Researcher: The target is a Na+-translocating membrane potential-generating system MpsC domain-containing protein from Chloroflexota, and the binder is a nanobody, numbered sequentially along its chain.

Target: MTKKTRSEMEDEFSKAMIRFEKDYFGRGSVEARTYILHDMILVRLRGILTPAEQTLAESREGMLMVKDTRRQLFETARPHLVEMVRQITGARMISLHSDMSTSSGERIVVLIVDTNLSNPG

Starting design: QVQLVESGGGLVQAGGSLRLSCAASGSISSIQRMGWYRQAPGKQRELVAVISSRGKTYYADSVEGRSTISSDNAKNTVYLQLSSLKPEDTAVYYCNAFVGYTSDGIPGGDYWGQGTQVTVSS

Predicted complex (target, then binder):
Amino acid sequence: MTKKTRSEMEDEFSKAMIRFEKDYFGRGSVEARTYILHDMILVRLRGILTPAEQTLAESREGMLMVKDTRRQLFETARPHLVEMVRQITGARMISLHSDMSTSSGERIVVLIVDTNLSNPG
Amino acid sequence: QVQLVESGGGLVQAGGSLRLSCAASGSISSIQRMGWYRQAPGKQRELVAVISSRGKTYYADSVEGRSTISSDNAKNTVYLQLSSLKPEDTAVYYCNAFVGYTSDGIPGGDYWGQGTQVTVSS
């Protein structure tokens, strides 16, 4: 933990977030890309909709239902994200922000931590 | 470890009605949505109706005005009432639940029932 580079933390976080999406939402083929910018961990997730959700999201009302239920579930999963941040980076998570796009099947997650995780930059 | 058991399918005359039931058991506290999909021979599985854990509902255009989805949270059961049935409604009807991850390690995602046949005769 104490000897990780920023690149190593980014890679570990991407893998952990893919596992998180599989565990919480049943998507095993999610792509994740993580950027650590000072005290922010930004994760872009792609391919997050299940086949049932893809069908449901074809209409506006169905799309809103997918987004609402995913947001509620994501909020209940907060403790796992707190532990993920601690285990991978050693920092404490301060706040969590996320949203998803059903048209692109993407989620953006921003985790604010109590420490600058970047190299001197 | 989420099990979904459908019932209420069968043969019915055109213009008739059916009530489908789907009982959920197992690690059900994390169910976020339940719904019904159907698949006719040679066709892709299509949405029929969905109800969220907060009671919001959505209906496919093909059944809007002829269907009602409802839940009985005390029995962990979701119902689909179909009326004014047409031969085109003939299909296998599948219950679906979208489940979140639980502390007992049950994977999140979609869970499906075995399906129940609905046949509408002319």
């Amino acid at each position: 933990m104490t000897k990780k580079t920023r690149s190593e933390m980014e890679d570990e976080f991407s893998k952990a977030m893919i596992r998180f999406e599989k565990d919480y939402f049943g998507r095993g083929s999610v792509e994740a890309r993580t950027y650590i910018l000072h005290d922010m961990i930004l994760v872009r997730l792609r391919g997050i909709l299940t086949p049932a959700e893809q069908t449901l999201a074809e209409s506006r009302e169905g799309m809103l239902m997918v987004k609402d239920t995913r947001r509620q579930l994501f909020e209940t999963a907060r403790p796992h994200l707190v532990e993920m941040v601690r285990q991978i980076t050693g920092a404490r998570m301060i706040s969590l922000h996320s949203d998803m796009s059903t048209s692109s099947g993407e989620r953006i997650v921003v985790l604010i931590v109590d420490t600058n995780l970047s190299n001197p930059g | 470890q989420v099990q979904l058991v459908e019932s209420g399918g069968g043969l019915v005359q055109a213009g008739g009605s059916l009530r489908l039931s789907c009982a959920a058991s197992g690690s059900i506290s994390s169910i976020q949505r339940m719904g019904w999909y159907r698949q006719a021979p040679g066709k892709q599985r299509e949405l029929v109706a969905v109800i969220s854990s907060r009671g919001k509902t959505y209906y496919a255009d093909s059944v809007e005005g002829r269907s009602t989805i409802s839940s009985d949270n005390a029995k962990n059961t979701v119902y689909l009432q179909l009326s004014s049935l047409k031969p085109e409604d003939t299909a296998v009807y599948y219950c679906n639940a979208f489940v979140g991850y639980t502390s007992d390690g049950i994977p999140g995602g979609d869970y499906w029932g075995q399906g129940t046949q609905v046949t509408v005769s002319s």

How does the nanobody sit?

Modeller: All structures and outcomes here are computed, not measured. The binder covers a mostly helical patch. Its CDR1 reaches target E53 and L73, CDR2 lies over L56 and M65, and CDR3 extends to the stretch from D23 to G26. Binder framework residues Y37, L47 and W112 add contacts around target A52, T55 and L56.

Researcher: What does R33Q in CDR1 do?

Modeller: The modelled interaction gets weaker. Binder R33 forms a salt bridge with target E53, hydrogen-bonds to T69 and lies against L56 and M65. Shorter, neutral glutamine cannot make that bridge, and the candidate has no reliable pose.

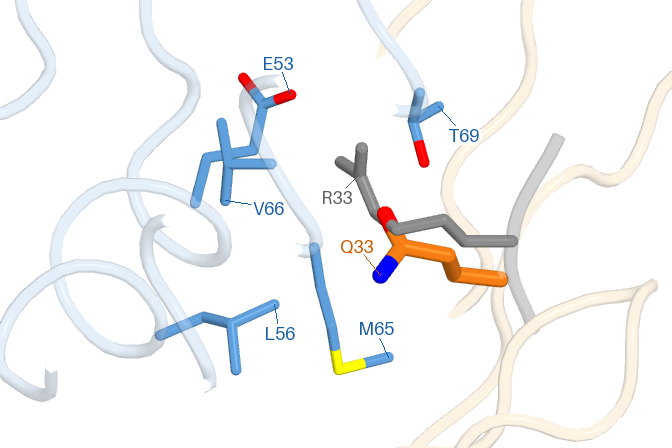
R33Q near target E53, L56, M65 and T69, with the old side chain gray, the new one orange and target residues blue. Throughout, dashed lines are the polar contacts of just the one model drawn; the text counts only contacts that most of the models share.

Researcher: And G108N, in CDR3?

Modeller: It weakens the modelled interaction. The binder's glycine makes backbone hydrogen bonds with the backbone of target D23 and G26. With asparagine no pose is dependable; perhaps that close approach needs glycine's smallness or flexibility.

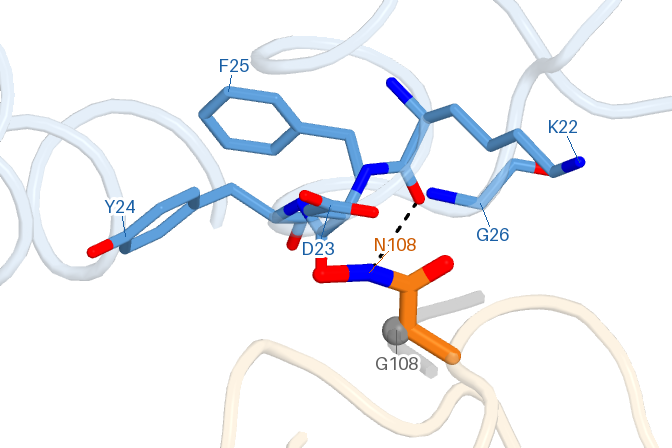
G108N beside target K22 through G26.

Researcher: How about R33T?

Modeller: The modelled interaction is weaker than the parent's, and the placement is uncertain. Threonine is short and uncharged, so it probably cannot replace arginine's reach to target E53 and T69.

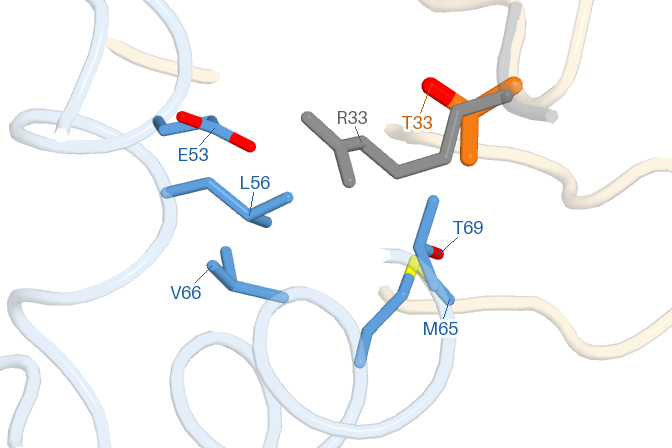
R33T with target E53, L56, M65 and T69.

Researcher: What happens with Y101R in CDR3?

Modeller: The modelled interaction gets much stronger. Tyrosine rests against target D23, Y24 and H80. Arginine keeps D23 and Y24 but leaves H80, while binder F98 loses touch with E53. A positive charge beside acidic D23 plausibly explains the gain. This candidate becomes the parent.

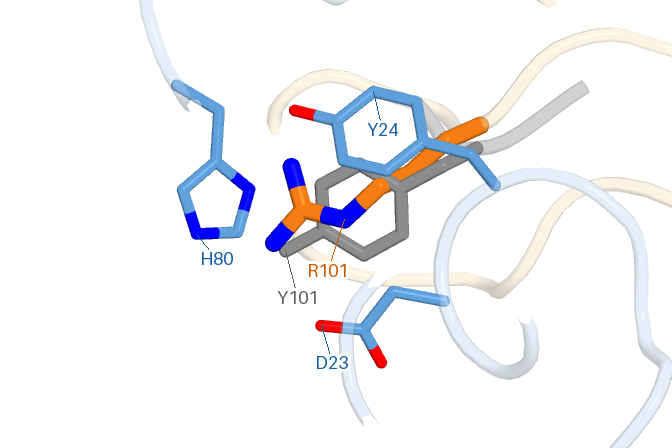
Y101R with target D23, Y24 and H80.

Researcher: What about R33K?

Modeller: That makes the modelled interaction much weaker. Lysine still lies against target L56 and M65 but loses E53 and T69. Binder F98 regains E53, but S52 leaves target M65 and R54 loses a salt bridge with D68. Charge alone seems insufficient: arginine's longer reach and branched hydrogen-bonding tip probably matter.

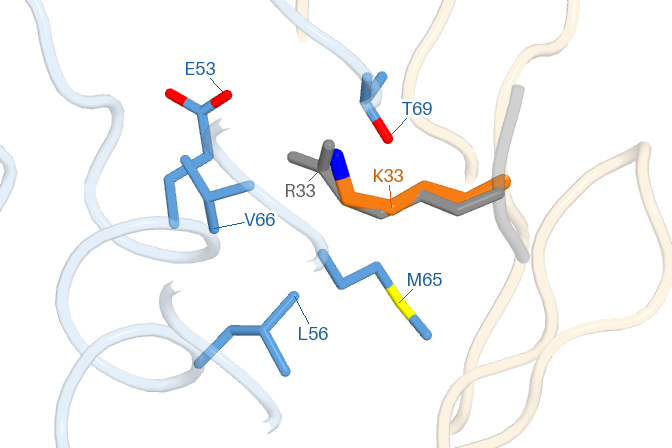
R33K with target E53, L56, M65 and T69.

Researcher: How does Y58D in CDR2 fare?

Modeller: The modelled interaction weakens sharply. The binder's tyrosine covers target L56, S59 and E61 and hydrogen-bonds to S59. Aspartate yields no trustworthy pose, but it would offer little nonpolar surface to L56 and could repel E61.

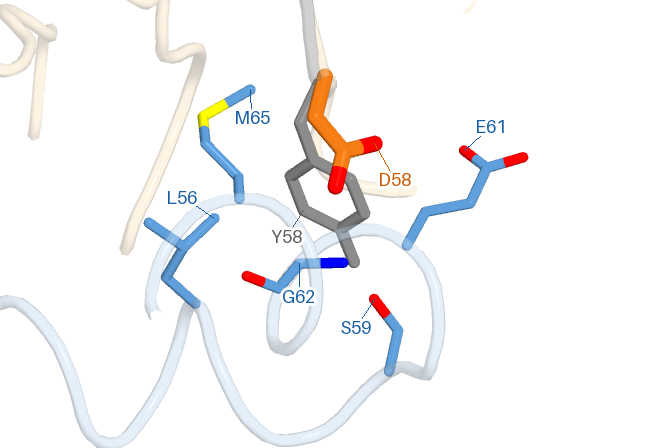
Y58D laid onto the parent's pose, with target L56, S59, E61 and M65.

Researcher: And Y58I?

Modeller: It gives a stronger modelled interaction. Isoleucine gives up target S59, hydrogen bond included, but keeps L56 and E61 and adds G62 and M65. Nonpolar fit therefore seems to matter more here than that bond. The parent now carries Y101R/Y58I.

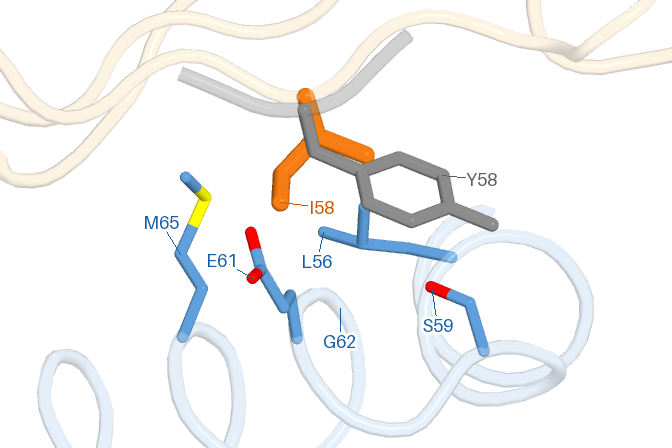
Y58I with target L56, S59, E61, G62 and M65.

Researcher: What comes of G105N in CDR3?

Modeller: The modelled interaction gets weaker. Neither glycine nor asparagine touches the target consistently. Elsewhere, binder R33 gains contact with target M65 and R101 gains a hydrogen bond to Y24, so the contacts do not explain the decline.

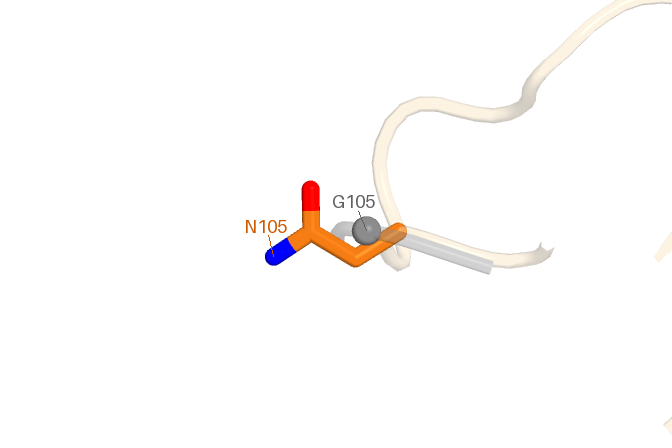
G105N, with no target residue close enough to be drawn.

Researcher: What does F98I do in the same loop?

Modeller: It leaves the modelled interaction far weaker. In the parent, the ring nestles among target F25, T69, R70 and L73; isoleucine reaches only L73. Binder R33 also loses packing against E53, and I58 against G62. R33 picks up target M65 and binder S53 hydrogen-bonds to Q72, without making up the loss. This site appears to need a broad ring rather than just any hydrophobic group.

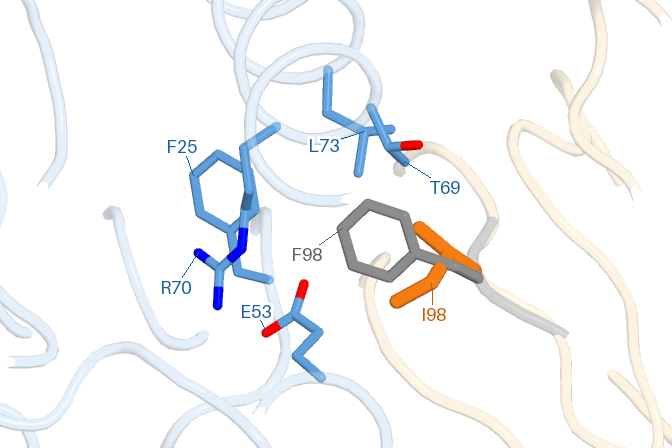
F98I with target F25, T69, R70 and L73.

Researcher: And D110T, also in CDR3?

Modeller: The modelled interaction becomes much weaker. The binder's aspartate touches and hydrogen-bonds to target T50, though it sits near the like charge of E53. With threonine the nanobody adopts a different pose, in which T110 hydrogen-bonds to target D68, T69 and Q72. Aspartate may help hold the original orientation.

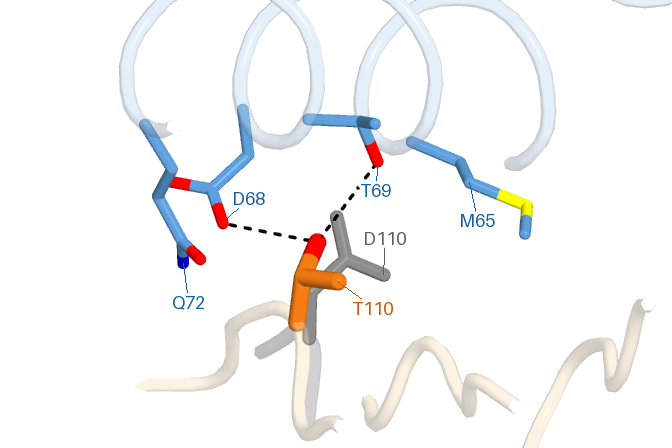
D110T with the old binder laid onto the new pose, near target M65, D68, T69 and Q72.

Researcher: What about G108R?

Modeller: A much weaker modelled interaction results. Glycine's backbone pairing with target D23 gives way to arginine lying against D23 and hydrogen-bonding to its backbone. The pose shifts, binder F98 loses target R70, and R101 stops packing against D23. The added bulk may displace the loop.

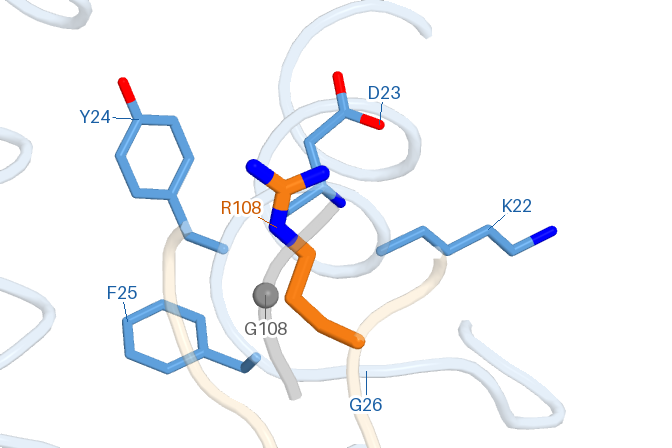
G108R beside target K22 through G26.

Researcher: How does D110G compare with the parent?

Modeller: Its modelled interaction is far weaker, with no well-defined pose. Glycine removes the charge near target E53, but also the side chain that meets T50. As with threonine, keeping that contact seems more important than relieving any repulsion.

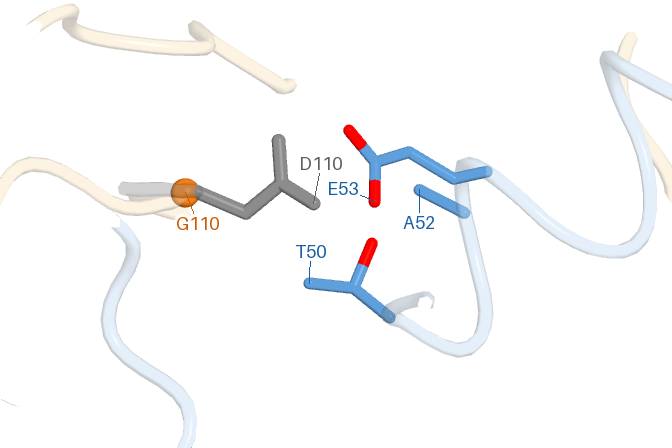
D110G laid onto the parent's pose, with target T50, A52 and E53.

Researcher: What follows from Q32A in CDR1?

Modeller: The modelled interaction gets stronger. Glutamine touches target T69, Q72 and L73, while alanine keeps T69 and L73. Binder R33 gains packing against T69, and S53 a hydrogen bond to Q72. The smaller side chain may let its neighbours settle against this helix. The replacement joins Y101R/Y58I in the parent.

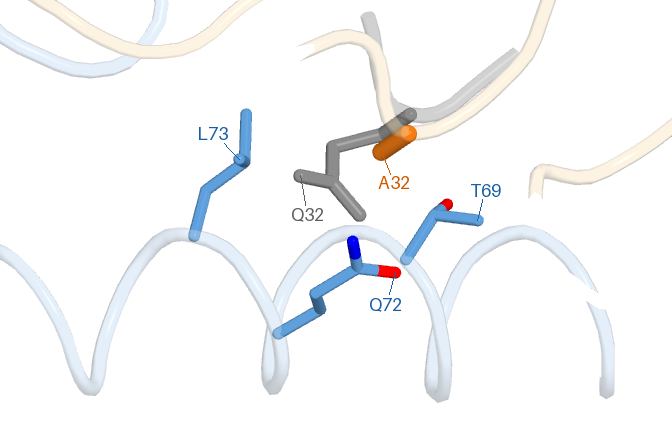
Q32A with target T69, Q72 and L73.

Researcher: And G108M?

Modeller: The modelled interaction weakens greatly. Backbone pairing moves from target D23 and G26 to Y24, and methionine settles against F25 and L73. Binder P107 gains target F25 and G26, and D110 gains A52. These additions apparently cannot substitute for the backbone arrangement that glycine allows.

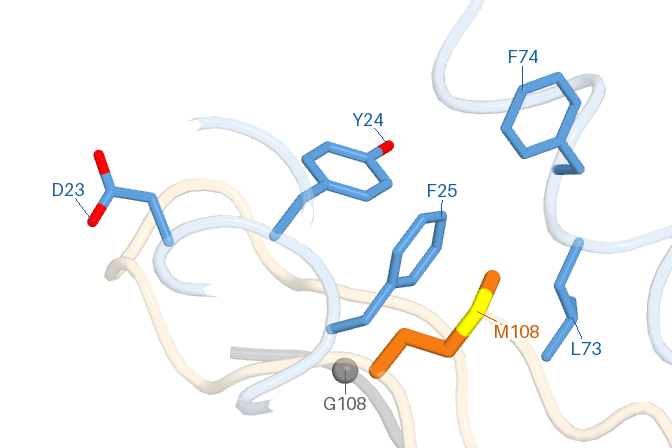
G108M with target D23, Y24, F25 and L73.

Researcher: What does A32R do?

Modeller: It makes the modelled interaction far weaker. Alanine fits against target T69 and L73, whereas arginine finds no lasting contact. The pose shifts, separating binder D110 from target E53's like charge but costing Y37 its contact with T55 and S53 its bond to Q72. Arginine is probably too large here.

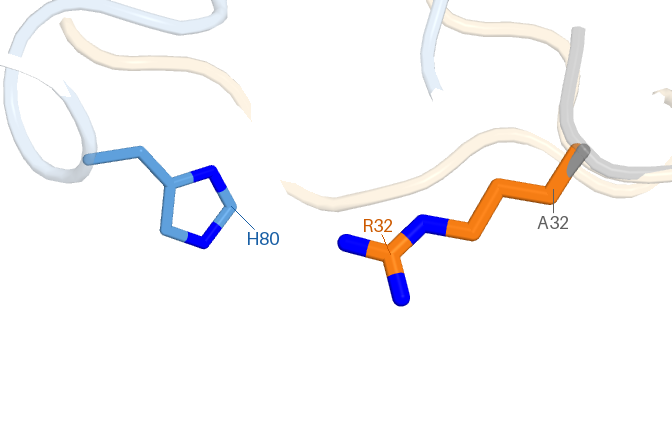
A32R with the old binder laid onto the new pose, near target H80.

Researcher: Which design comes out best overall?

Modeller: The one carrying Q32A/Y58I/Y101R. Its modelled interaction is much stronger than the starting design's, and its interface is confidently predicted, including a salt bridge from binder R101 to target D23.

Final design: QVQLVESGGGLVQAGGSLRLSCAASGSISSIARMGWYRQAPGKQRELVAVISSRGKTIYADSVEGRSTISSDNAKNTVYLQLSSLKPEDTAVYYCNAFVGRTSDGIPGGDYWGQGTQVTVSS

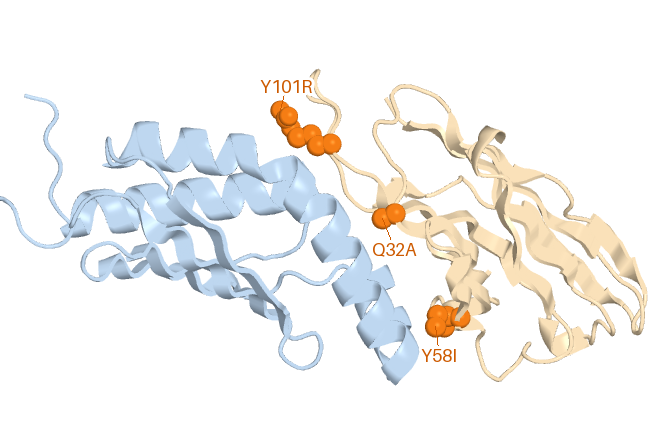
The final complex, target pale blue and binder pale orange, with side chains that differ from the start as orange spheres.

Researcher: So what does this target want from a binder?

Modeller: The predictions favor arginine at binder positions 33 and 101, paired with target E53 and D23. They favor an aromatic ring at 98 against target F25, T69, R70 and L73, a compact hydrophobic side chain at 58 over L56 and M65, and a small one at 32. Glycine suits 108 for backbone pairing, and aspartate suits 110 beside target T50.

Binder Y37, L47, V50, S52, S53, R54 and W112 supply further contacts, though no replacement tests them. The predictions argue against shortening R33, even to lysine, putting an acid at 58, swapping the ring at 98 for isoleucine, adding bulk at 32 or 108, replacing G105 with asparagine, or trading away D110 to remove its charge.